# Reading a minibinder's interface with a YchJ-like protein

The target was a YchJ-like middle NTF2-like domain-containing protein from Thiopseudomonas alkaliphila, and the sequence used may represent one domain of it. Its binding site spread across a face of β-strands and neighbouring loops, mixing hydrophobic surface with charged side chains. All structures and outcomes here were computed rather than measured, so the predicted effects on binding may be mistaken.

Target sequence: MKSALCVCGSGQAAQQCCLPLHQGQWAETPEQLMRSRYAAFVEQQIDYLVNTTHPAQQHGLDLPAIWQWSQRSQWQGLEVLHWDYLNPEQTLATVSFIARWAESGVAQQHQECSMFIRRADQRWYFLDPTVQVKTKRNEPCPCLSGKKIKQCCLRELALQKQ

Starting minibinder, 69 residues: MSLKELLRRLFRIFRKELEEGGEFSPEFKEALQEVIRFIKEQEGMSEEEKRQKIRKIFLFFFIYYLENQ

Here is the predicted structure of the unmutated complex.
């Protein structure tokens, strides 16, 4: 037996790690989802990246940019630092990691704390902070003040310094 | 408290008040400000990194709100 180790850095063979997820199984933990998305970038599994992004954000993904990034990067590894559930129901989570790659021979790294939600279908989804959420126009703001979504009070409170 | 513990507390309050409706309480607003203050007080993090972390938390609660409509 000569199984290749998974590119996600788990130490497991790909057939026992990310490959089944790319072939239709779903991640059972946020860590597994994070690792499988990294592996999808390495192996240019673009449909997987789309399908594991929260449905409210899928329409806003820049697929050509994702493909070009995946293709031109010389991926050098993933290090998962830690991850946590944020609620007792285990439907909200964060995963902190470092990704490393090279572009044109220049080493790069990116440390991030990514956020994940498990939906009613029991599947974990990535929340992309760079993509606008699809909402109905004029939908009320979650602060319940009567403001519209575009005037979200939570954002104002989060940005105030005083 | 750790950031994780502060976020768990904030989420619990958020969920409860979302189910009850109405305007977010002073309790929620104080819990949110406590998270923001914790992030702003971190050493070794740039101002842009702090703003990005706050934006990610905001996105998280916003999408949670949409899931529970």
């Amino acid at each position: 037996m000569k199984s290749a180790l998974c590119v996600c850095g788990s130490g497991q063979a790909a057939q026992q790690c990310c490959l089944p997820l790319h072939q239709g199984q779903w991640a059972e933990t946020p860590e597994q989802l994070m690792r499988s998305r990294y592996a999808a970038f390495v192996e240019q599994q673009i449909d997987y990246l789309v399908n594991t992004t929260h449905p409210a954000q899928q329409h806003g993904l820049d697929l050509p940019a994702i493909w070009q990034w995946s293709q031109r990067s010389q991926w050098q590894g993933l290090e998962v630092l830690h991850w946590d559930y944020l609620n007792p129901e285990q439907t909200l989570a964060t995963v902190s990691f470092i990704a490393r790659w090279a572009e044109s021979g220049v080493a790069q790294q990116h440390q991030e704390c990514s956020m994940f939600i498990r939906r009613a279908d029991q599947r974990w989804y990535f929340l992309d902070p760079t993509v606008q959420v699809k909402t109905k126009r004029n939908e009320p703001c979650p602060c319940l003040s009567g403001k519209k979504i575009k005037q979200c009070c939570l954002r104002e409170l989060a940005l105030q310094k005083q | 408290m750790s950031l994780k513990e502060l976020l768990r507390r904030l989420f619990r309050i958020f969920r409860k008040e979302l189910e009850e409706g109405g305007e977010f309480s002073p309790e929620f607003k104080e819990a949110l400000q406590e998270v923001i203050r914790f992030i702003k007080e971190q050493e070794g993090m740039s101002e842009e990194e702090k703003r990005q972390k706050i934006r990610k938390i905001f996105l998280f609660f916003f999408i949670y709100y949409l899931e529970n409509q």

The binder's first helix lay along the target's stretch from Asp84 to Leu92. Its third helix crossed the target's Met115 and Leu127 and reached His54 and Arg119, while its second helix stood back. In each round, a script made replacements in the best design so far, the incumbent, and the variant was ranked against it.

## The end of the third helix

Round 1 changed Tyr65 to His and Glu67 to Met, and the variant ranked lower. Tyr65 had rested on the target's Pro142, while Glu67 had formed a hydrogen bond with the target's His54 and a salt bridge with its Arg119. The variant could not be placed reliably on the target. Methionine cannot form that salt bridge, a plausible cause, although the histidine may have contributed.

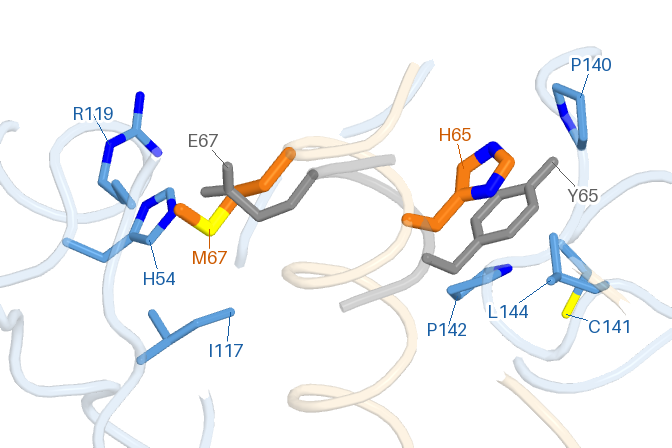
Glu67 to Met and Tyr65 to His near the target's His54, Arg119 and Pro142, with old side chains gray, new ones orange and target residues blue. Each close-up shows one of several predicted models, with close polar atoms joined by dashes; the description keeps to bonds found in a majority of the models.

In round 2, Glu67 to Asp ranked higher and became the incumbent. Aspartate kept both the hydrogen bond and the salt bridge, and also nestled against the target's His54. Elsewhere, the binder's Tyr64 gained contact with the target's Ile117, and its Phe62 left Thr135. An acid shorter by one methylene may have supplied the same charge with a closer fit and less flexibility.

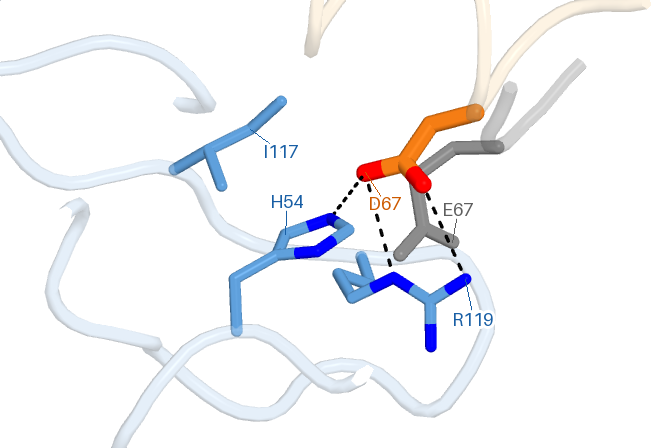
Glu67 to Asp beside the target's His54, Ile117 and Arg119.

Round 3 paired Phe58 to Ile with Asp67 to Ser and ranked far lower. Phe58 had touched the target's Ala158, and Asp67 had held His54 and Arg119. No dependable binding geometry emerged for the variant. Serine can form hydrogen bonds but has no charge to offer arginine; the loss of the aromatic ring could also have mattered.

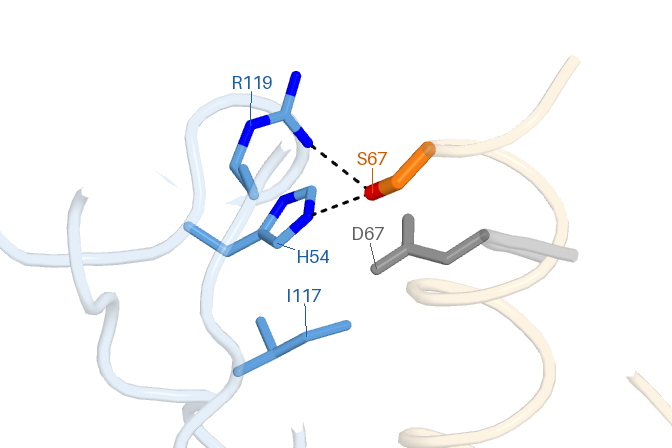
Asp67 to Ser, shown with the target's His54, Ile117 and Arg119.

## The strand face and its edges

Lys56 to Gln, in round 4, ranked higher and was carried forward. The lysine in the third helix had formed a salt bridge with the target's Glu112. Glutamine gave that up for a hydrogen bond to the backbone of the target's Cys113, while staying against Met115 and Pro129. The binder shifted, and its Phe11 picked up the target's Leu86. A neutral amide may suit these nonpolar neighbours better than a charge, which is costly to strip of water.

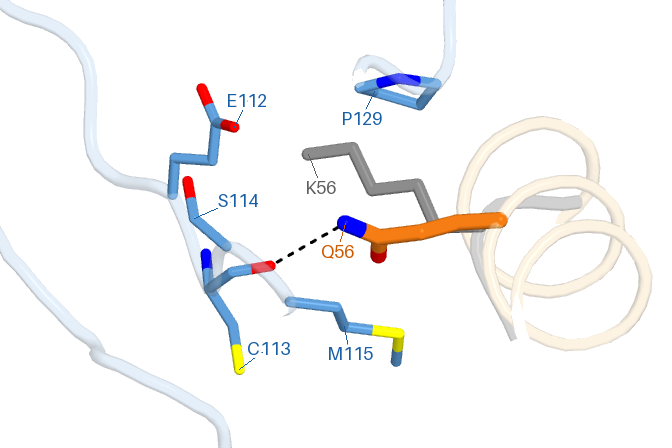
Lys56 to Gln among the target's Glu112, Cys113, Met115 and Pro129.

Round 5 tried Phe11 to Trp in the first helix, which ranked lower. Phenylalanine had lain against the target's Leu86 and Leu92. Tryptophan kept Leu92 but exchanged Leu86 for the polar Asn87, and the binder's Ile63 lost touch with the target's Gln57. The larger ring perhaps fitted the leucine patch less neatly.

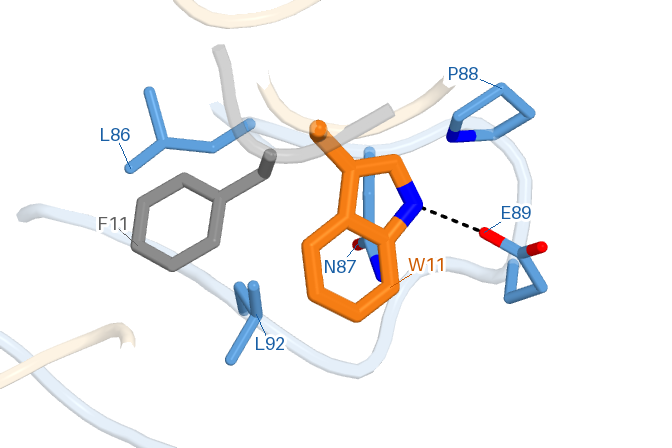
Phe11 to Trp near the target's Leu86, Asn87 and Leu92.

With Arg8 to Phe and Tyr64 to Phe, round 6 also ranked lower. Arg8 had donated a hydrogen bond to the backbone of the target's Tyr85. The new ring spread along Tyr85 to Pro88 but could not replace that bond, while Phe64 met the target's Leu92 as tyrosine had. The binder moved, breaking the salt bridge between its Arg15 and the target's Glu89. These polar losses may have outweighed the added packing, but neither replacement was tested alone.

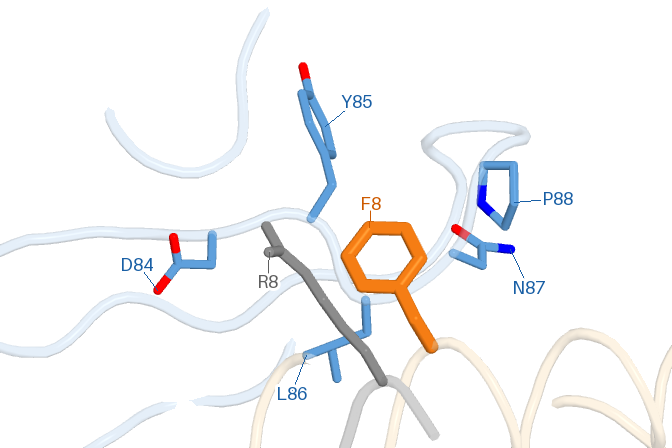
Arg8 to Phe alongside the target's Tyr85, Leu86, Asn87 and Pro88.

Round 7 combined Lys4 to Trp with Asp67 to Gln, and the design ranked far lower. Both original residues had made salt bridges, Lys4 with the target's Asp84 and Asp67 with its Arg119. The variant's placement was too uncertain to read contacts from. Removing charge pairs on two helices at once was a likely explanation, without showing which mattered more.

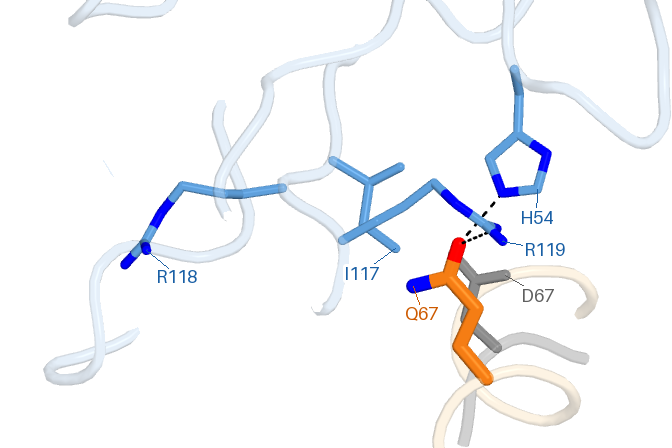
Asp67 to Gln next to the target's His54, Ile117 and Arg119.

Phe11 to Asn and Arg51 to Phe together ranked lower in round 8. Asn11 retained the target's Leu92 but lost Leu86. In the third helix, Arg51 had only grazed the target's Gln162, whereas Phe51 settled on Leu157. The binder shifted and gained contacts with the target's Glu139, Pro140 and Cys153, yet these did not lift the design. A small polar residue probably covered the leucine patch poorly, though its effect was not isolated.

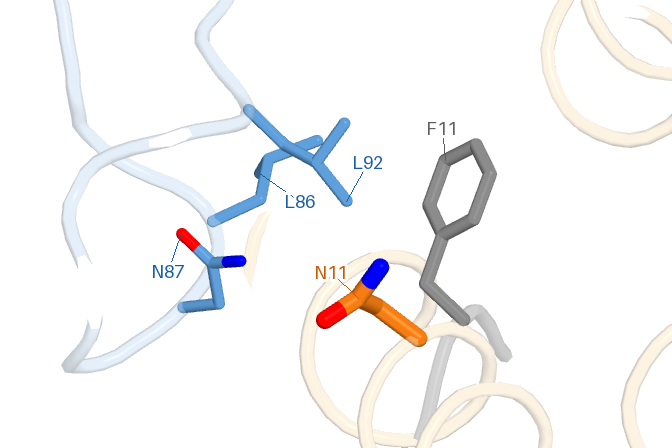
Phe11 to Asn facing the target's Leu86, Asn87 and Leu92.

## The binder's periphery

Round 9 changed Lys29 to Phe in the second helix and ranked far lower. Neither side chain made lasting contact with the target, and the binder's Phe11 merely traded the target's Leu86 for Asn87. The contacts did not explain so large a drop. An exposed hydrophobic ring might have disturbed the binder itself.

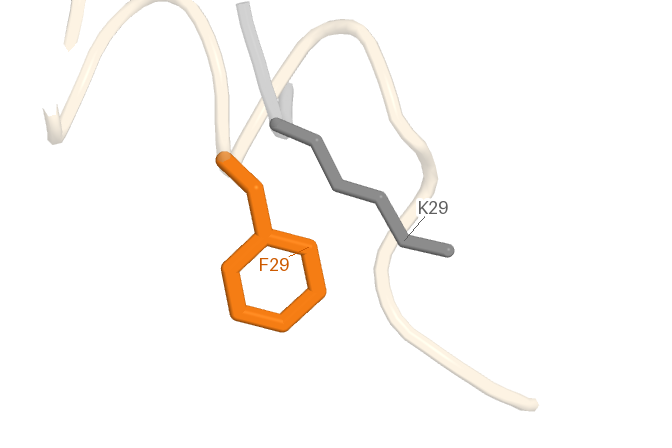
Lys29 to Phe, with no target residue near enough to be drawn.

Phe14 to Tyr left the ranking about level in round 10, and the incumbent stayed. The phenylalanine in the first helix had only brushed the target's Leu154. Tyrosine reached the target's Pro142, lying against it and hydrogen-bonding to its backbone. Such a bond can bring little net gain when it replaces bonds to water.

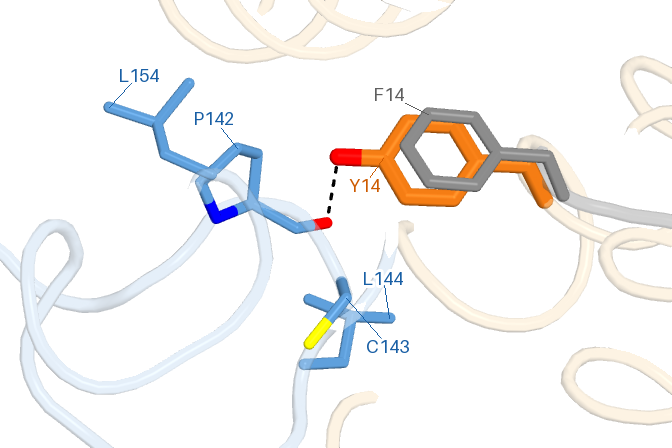
Phe14 to Tyr near the target's Pro142, Leu144 and Leu154.

## The third helix against the strands

In round 11, Phe60 to His ranked far lower. Phe60 had sat in a hydrophobic patch formed by the target's Leu86, Leu92, Met115 and Leu127, and with histidine no trustworthy complex was predicted. Histidine is also a flat ring, but it is smaller and its nitrogens need polar partners. This single replacement suggested that Phe60 was a central anchor.

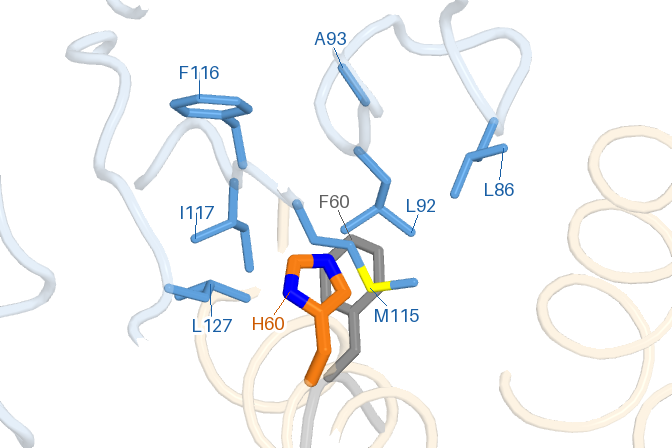
Phe60 to His, laid onto the earlier design's pose, among the target's Leu86, Leu92, Met115 and Leu127.

Round 12 tested Asp67 to His, which likewise ranked far lower. Aspartate had engaged the target's His54, Ile117 and Arg119, whereas the histidine variant had no well-defined position on the target. This time position 67 changed alone. Taken with the methionine, serine and glutamine variants, the result supported a need for negative charge beside Arg119.

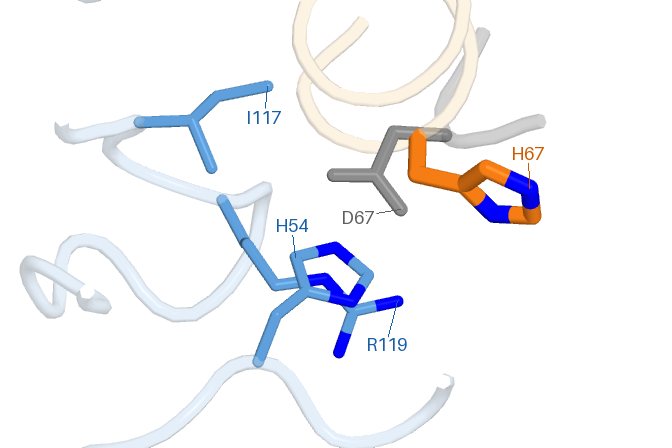
Asp67 to His, overlaid on the earlier design's pose, with the target's His54, Ile117 and Arg119.

Round 13 introduced Gln33 to Glu and Lys53 to Gln; the pair ranked higher and was kept. Position 33, in the second helix, stayed clear of the target throughout. Lys53 had hardly reached the target's Cys113, but Gln53 lay against it and took over the backbone hydrogen bond from the binder's Gln56. The binder's Gln52 also gained a hydrogen bond to the target's Glu112 and contact with Pro129, although Phe11 lost Leu86. This rearranged polar network may explain the gain, but a contribution from Glu33 could not be excluded.

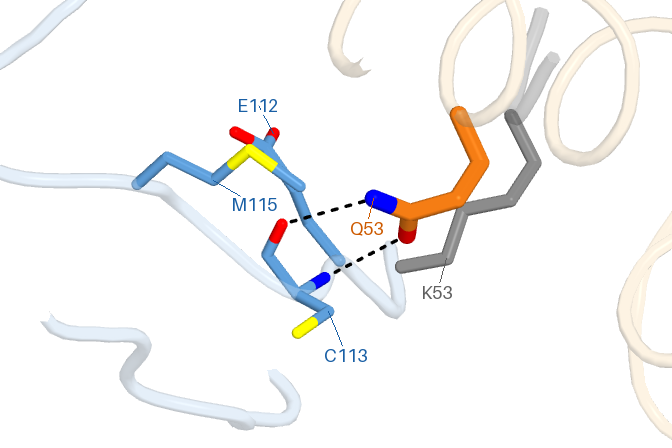
Lys53 to Gln beside the target's Glu112, Cys113 and Met115.

## The rim of the site

Lys4 to Ile ranked about the same in round 14 and was not adopted. Isoleucine lost the salt bridge to the target's Asp84 but touched both Asp84 and His82. Meanwhile the binder's Arg8, a helical turn away, formed its own salt bridge with Asp84, which may have compensated.

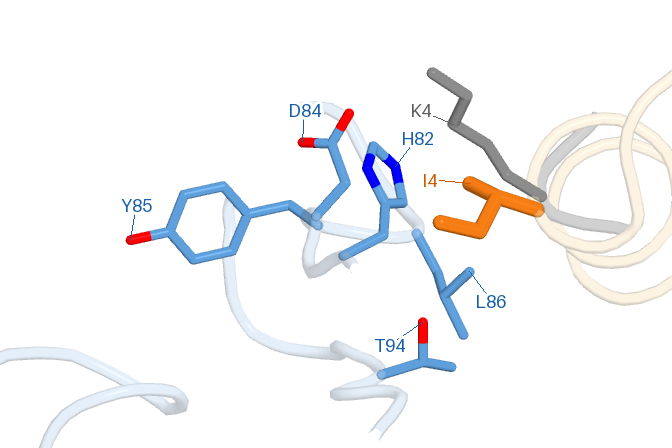
Lys4 to Ile near the target's His82 and Asp84.

Round 15, Leu66 to Gln near the end of the third helix, made no real difference to the ranking, so leucine remained. It had only skimmed the target's Val133 and Glu139, and glutamine made similarly faint contacts that extended to the target's Ala56 and Lys134. Small gains elsewhere came with the loss of contact between the binder's Phe60 and the target's Leu86. Position 66 seemed too loosely engaged for this swap to matter.

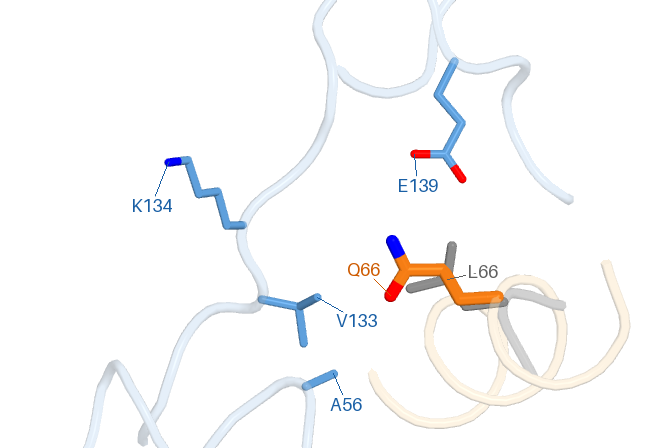
Leu66 to Gln with the target's Ala56, Val133, Lys134 and Glu139.

## Around the target's Leu127

The round 16 variant, Lys4 to His with Ile63 to Ser, ranked far lower. His4 gave up the salt bridge with the target's Asp84, which Arg8 again supplied, and hydrogen-bonded to Thr94 and the Tyr85 backbone. Ile63 had fitted among the target's His54, Gln57, Ile117, Leu127 and Val133, where serine made only glancing contact. The binder's Asp67 also lost its hydrogen bond to His54. Since position 4 had tolerated isoleucine, the underfilled space at 63 was the likelier cause, though unproven.

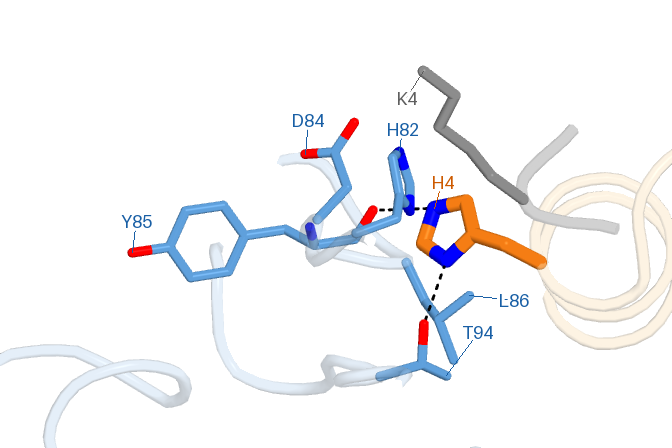
Lys4 to His beside the target's Asp84, Tyr85, Leu86 and Thr94.

Round 17 made the replacements Leu7 to Ile and Ile63 to Phe, and it too ranked far lower. In the first helix, Ile7 kept the target's Leu86 but lost Met115. Phe63 added the target's Ala56 but lost Ile117 and Val133, and the binder's Phe60 also parted from Ile117. Both replacements preserved hydrophobicity, so shape was probably at issue, at either position or both.

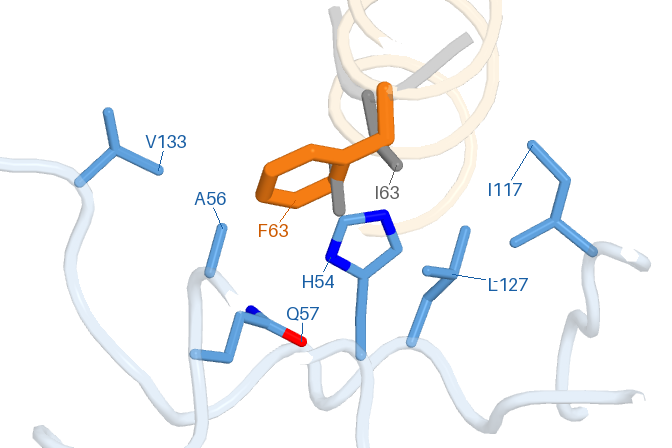
Ile63 to Phe among the target's His54, Ala56, Gln57, Ile117, Leu127 and Val133.

In round 18, Leu59 to Val with Phe61 to His ranked higher and became the incumbent. Leu59 had pressed against the target's Leu127, which the smaller valine touched only lightly, and neither residue at 61 engaged the target consistently. The binder's Gln56 gained a hydrogen bond to the Leu127 backbone, and its Gln52 met the target's Thr130. Valine may have let the helix settle against this loop, but that hydrogen bond had also appeared in lower-ranked variants, and the two replacements were not separated.

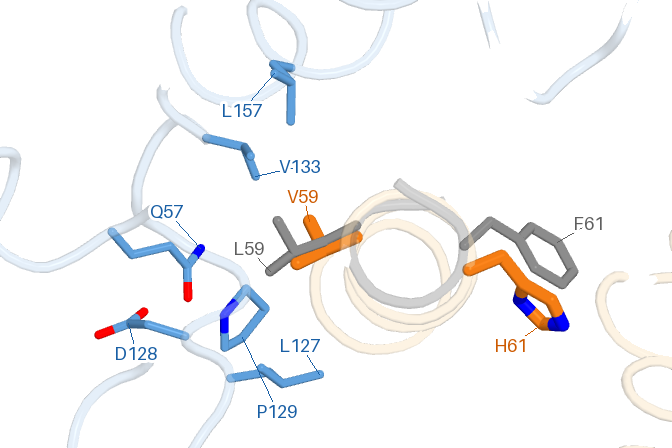
Leu59 to Val and Phe61 to His, with the target's Gln57, Leu127, Asp128 and Val133.

## What this target wants

The best design overall carried Gln33 to Glu, Lys53 to Gln, Lys56 to Gln, Leu59 to Val, Phe61 to His and Glu67 to Asp. It ranked far higher than the start, and its interface was predicted with confidence.

Final sequence: MSLKELLRRLFRIFRKELEEGGEFSPEFKEALEEVIRFIKEQEGMSEEEKRQQIRQIFVFHFIYYLDNQ

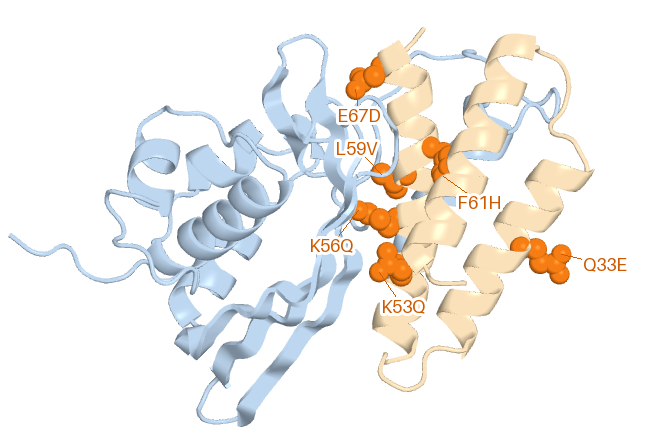
The whole final complex, with the target pale blue, the binder pale orange and side chains that differ from the start as orange spheres.

The predictions favored a closely fitted hydrophobic centre, with the binder's Phe60 over the target's Leu86, Leu92, Met115 and Leu127. Less directly, they supported Ile63 beside the target's Ile117 and Val133, and Leu7 against its Leu86 and Met115. At binder position 11, phenylalanine was preferred to a larger ring, and the variant with a small polar residue also ranked lower.

Around that centre, the predictions favored an acid at 67, preferably aspartate, facing the target's His54 and Arg119. They also favored glutamine at 56 and, with less certainty, at 53, bonding to the backbone of the target's Leu127 and Cys113 respectively. Arg8 appeared worth keeping for its bond to the target's Tyr85, whereas binder positions 4, 14 and 66 allowed some freedom. The changes they discouraged were removing the charge at 67, putting a polar ring at 60, making 63 much smaller or bulkier, and placing phenylalanine at 29, even though that position lay away from the target.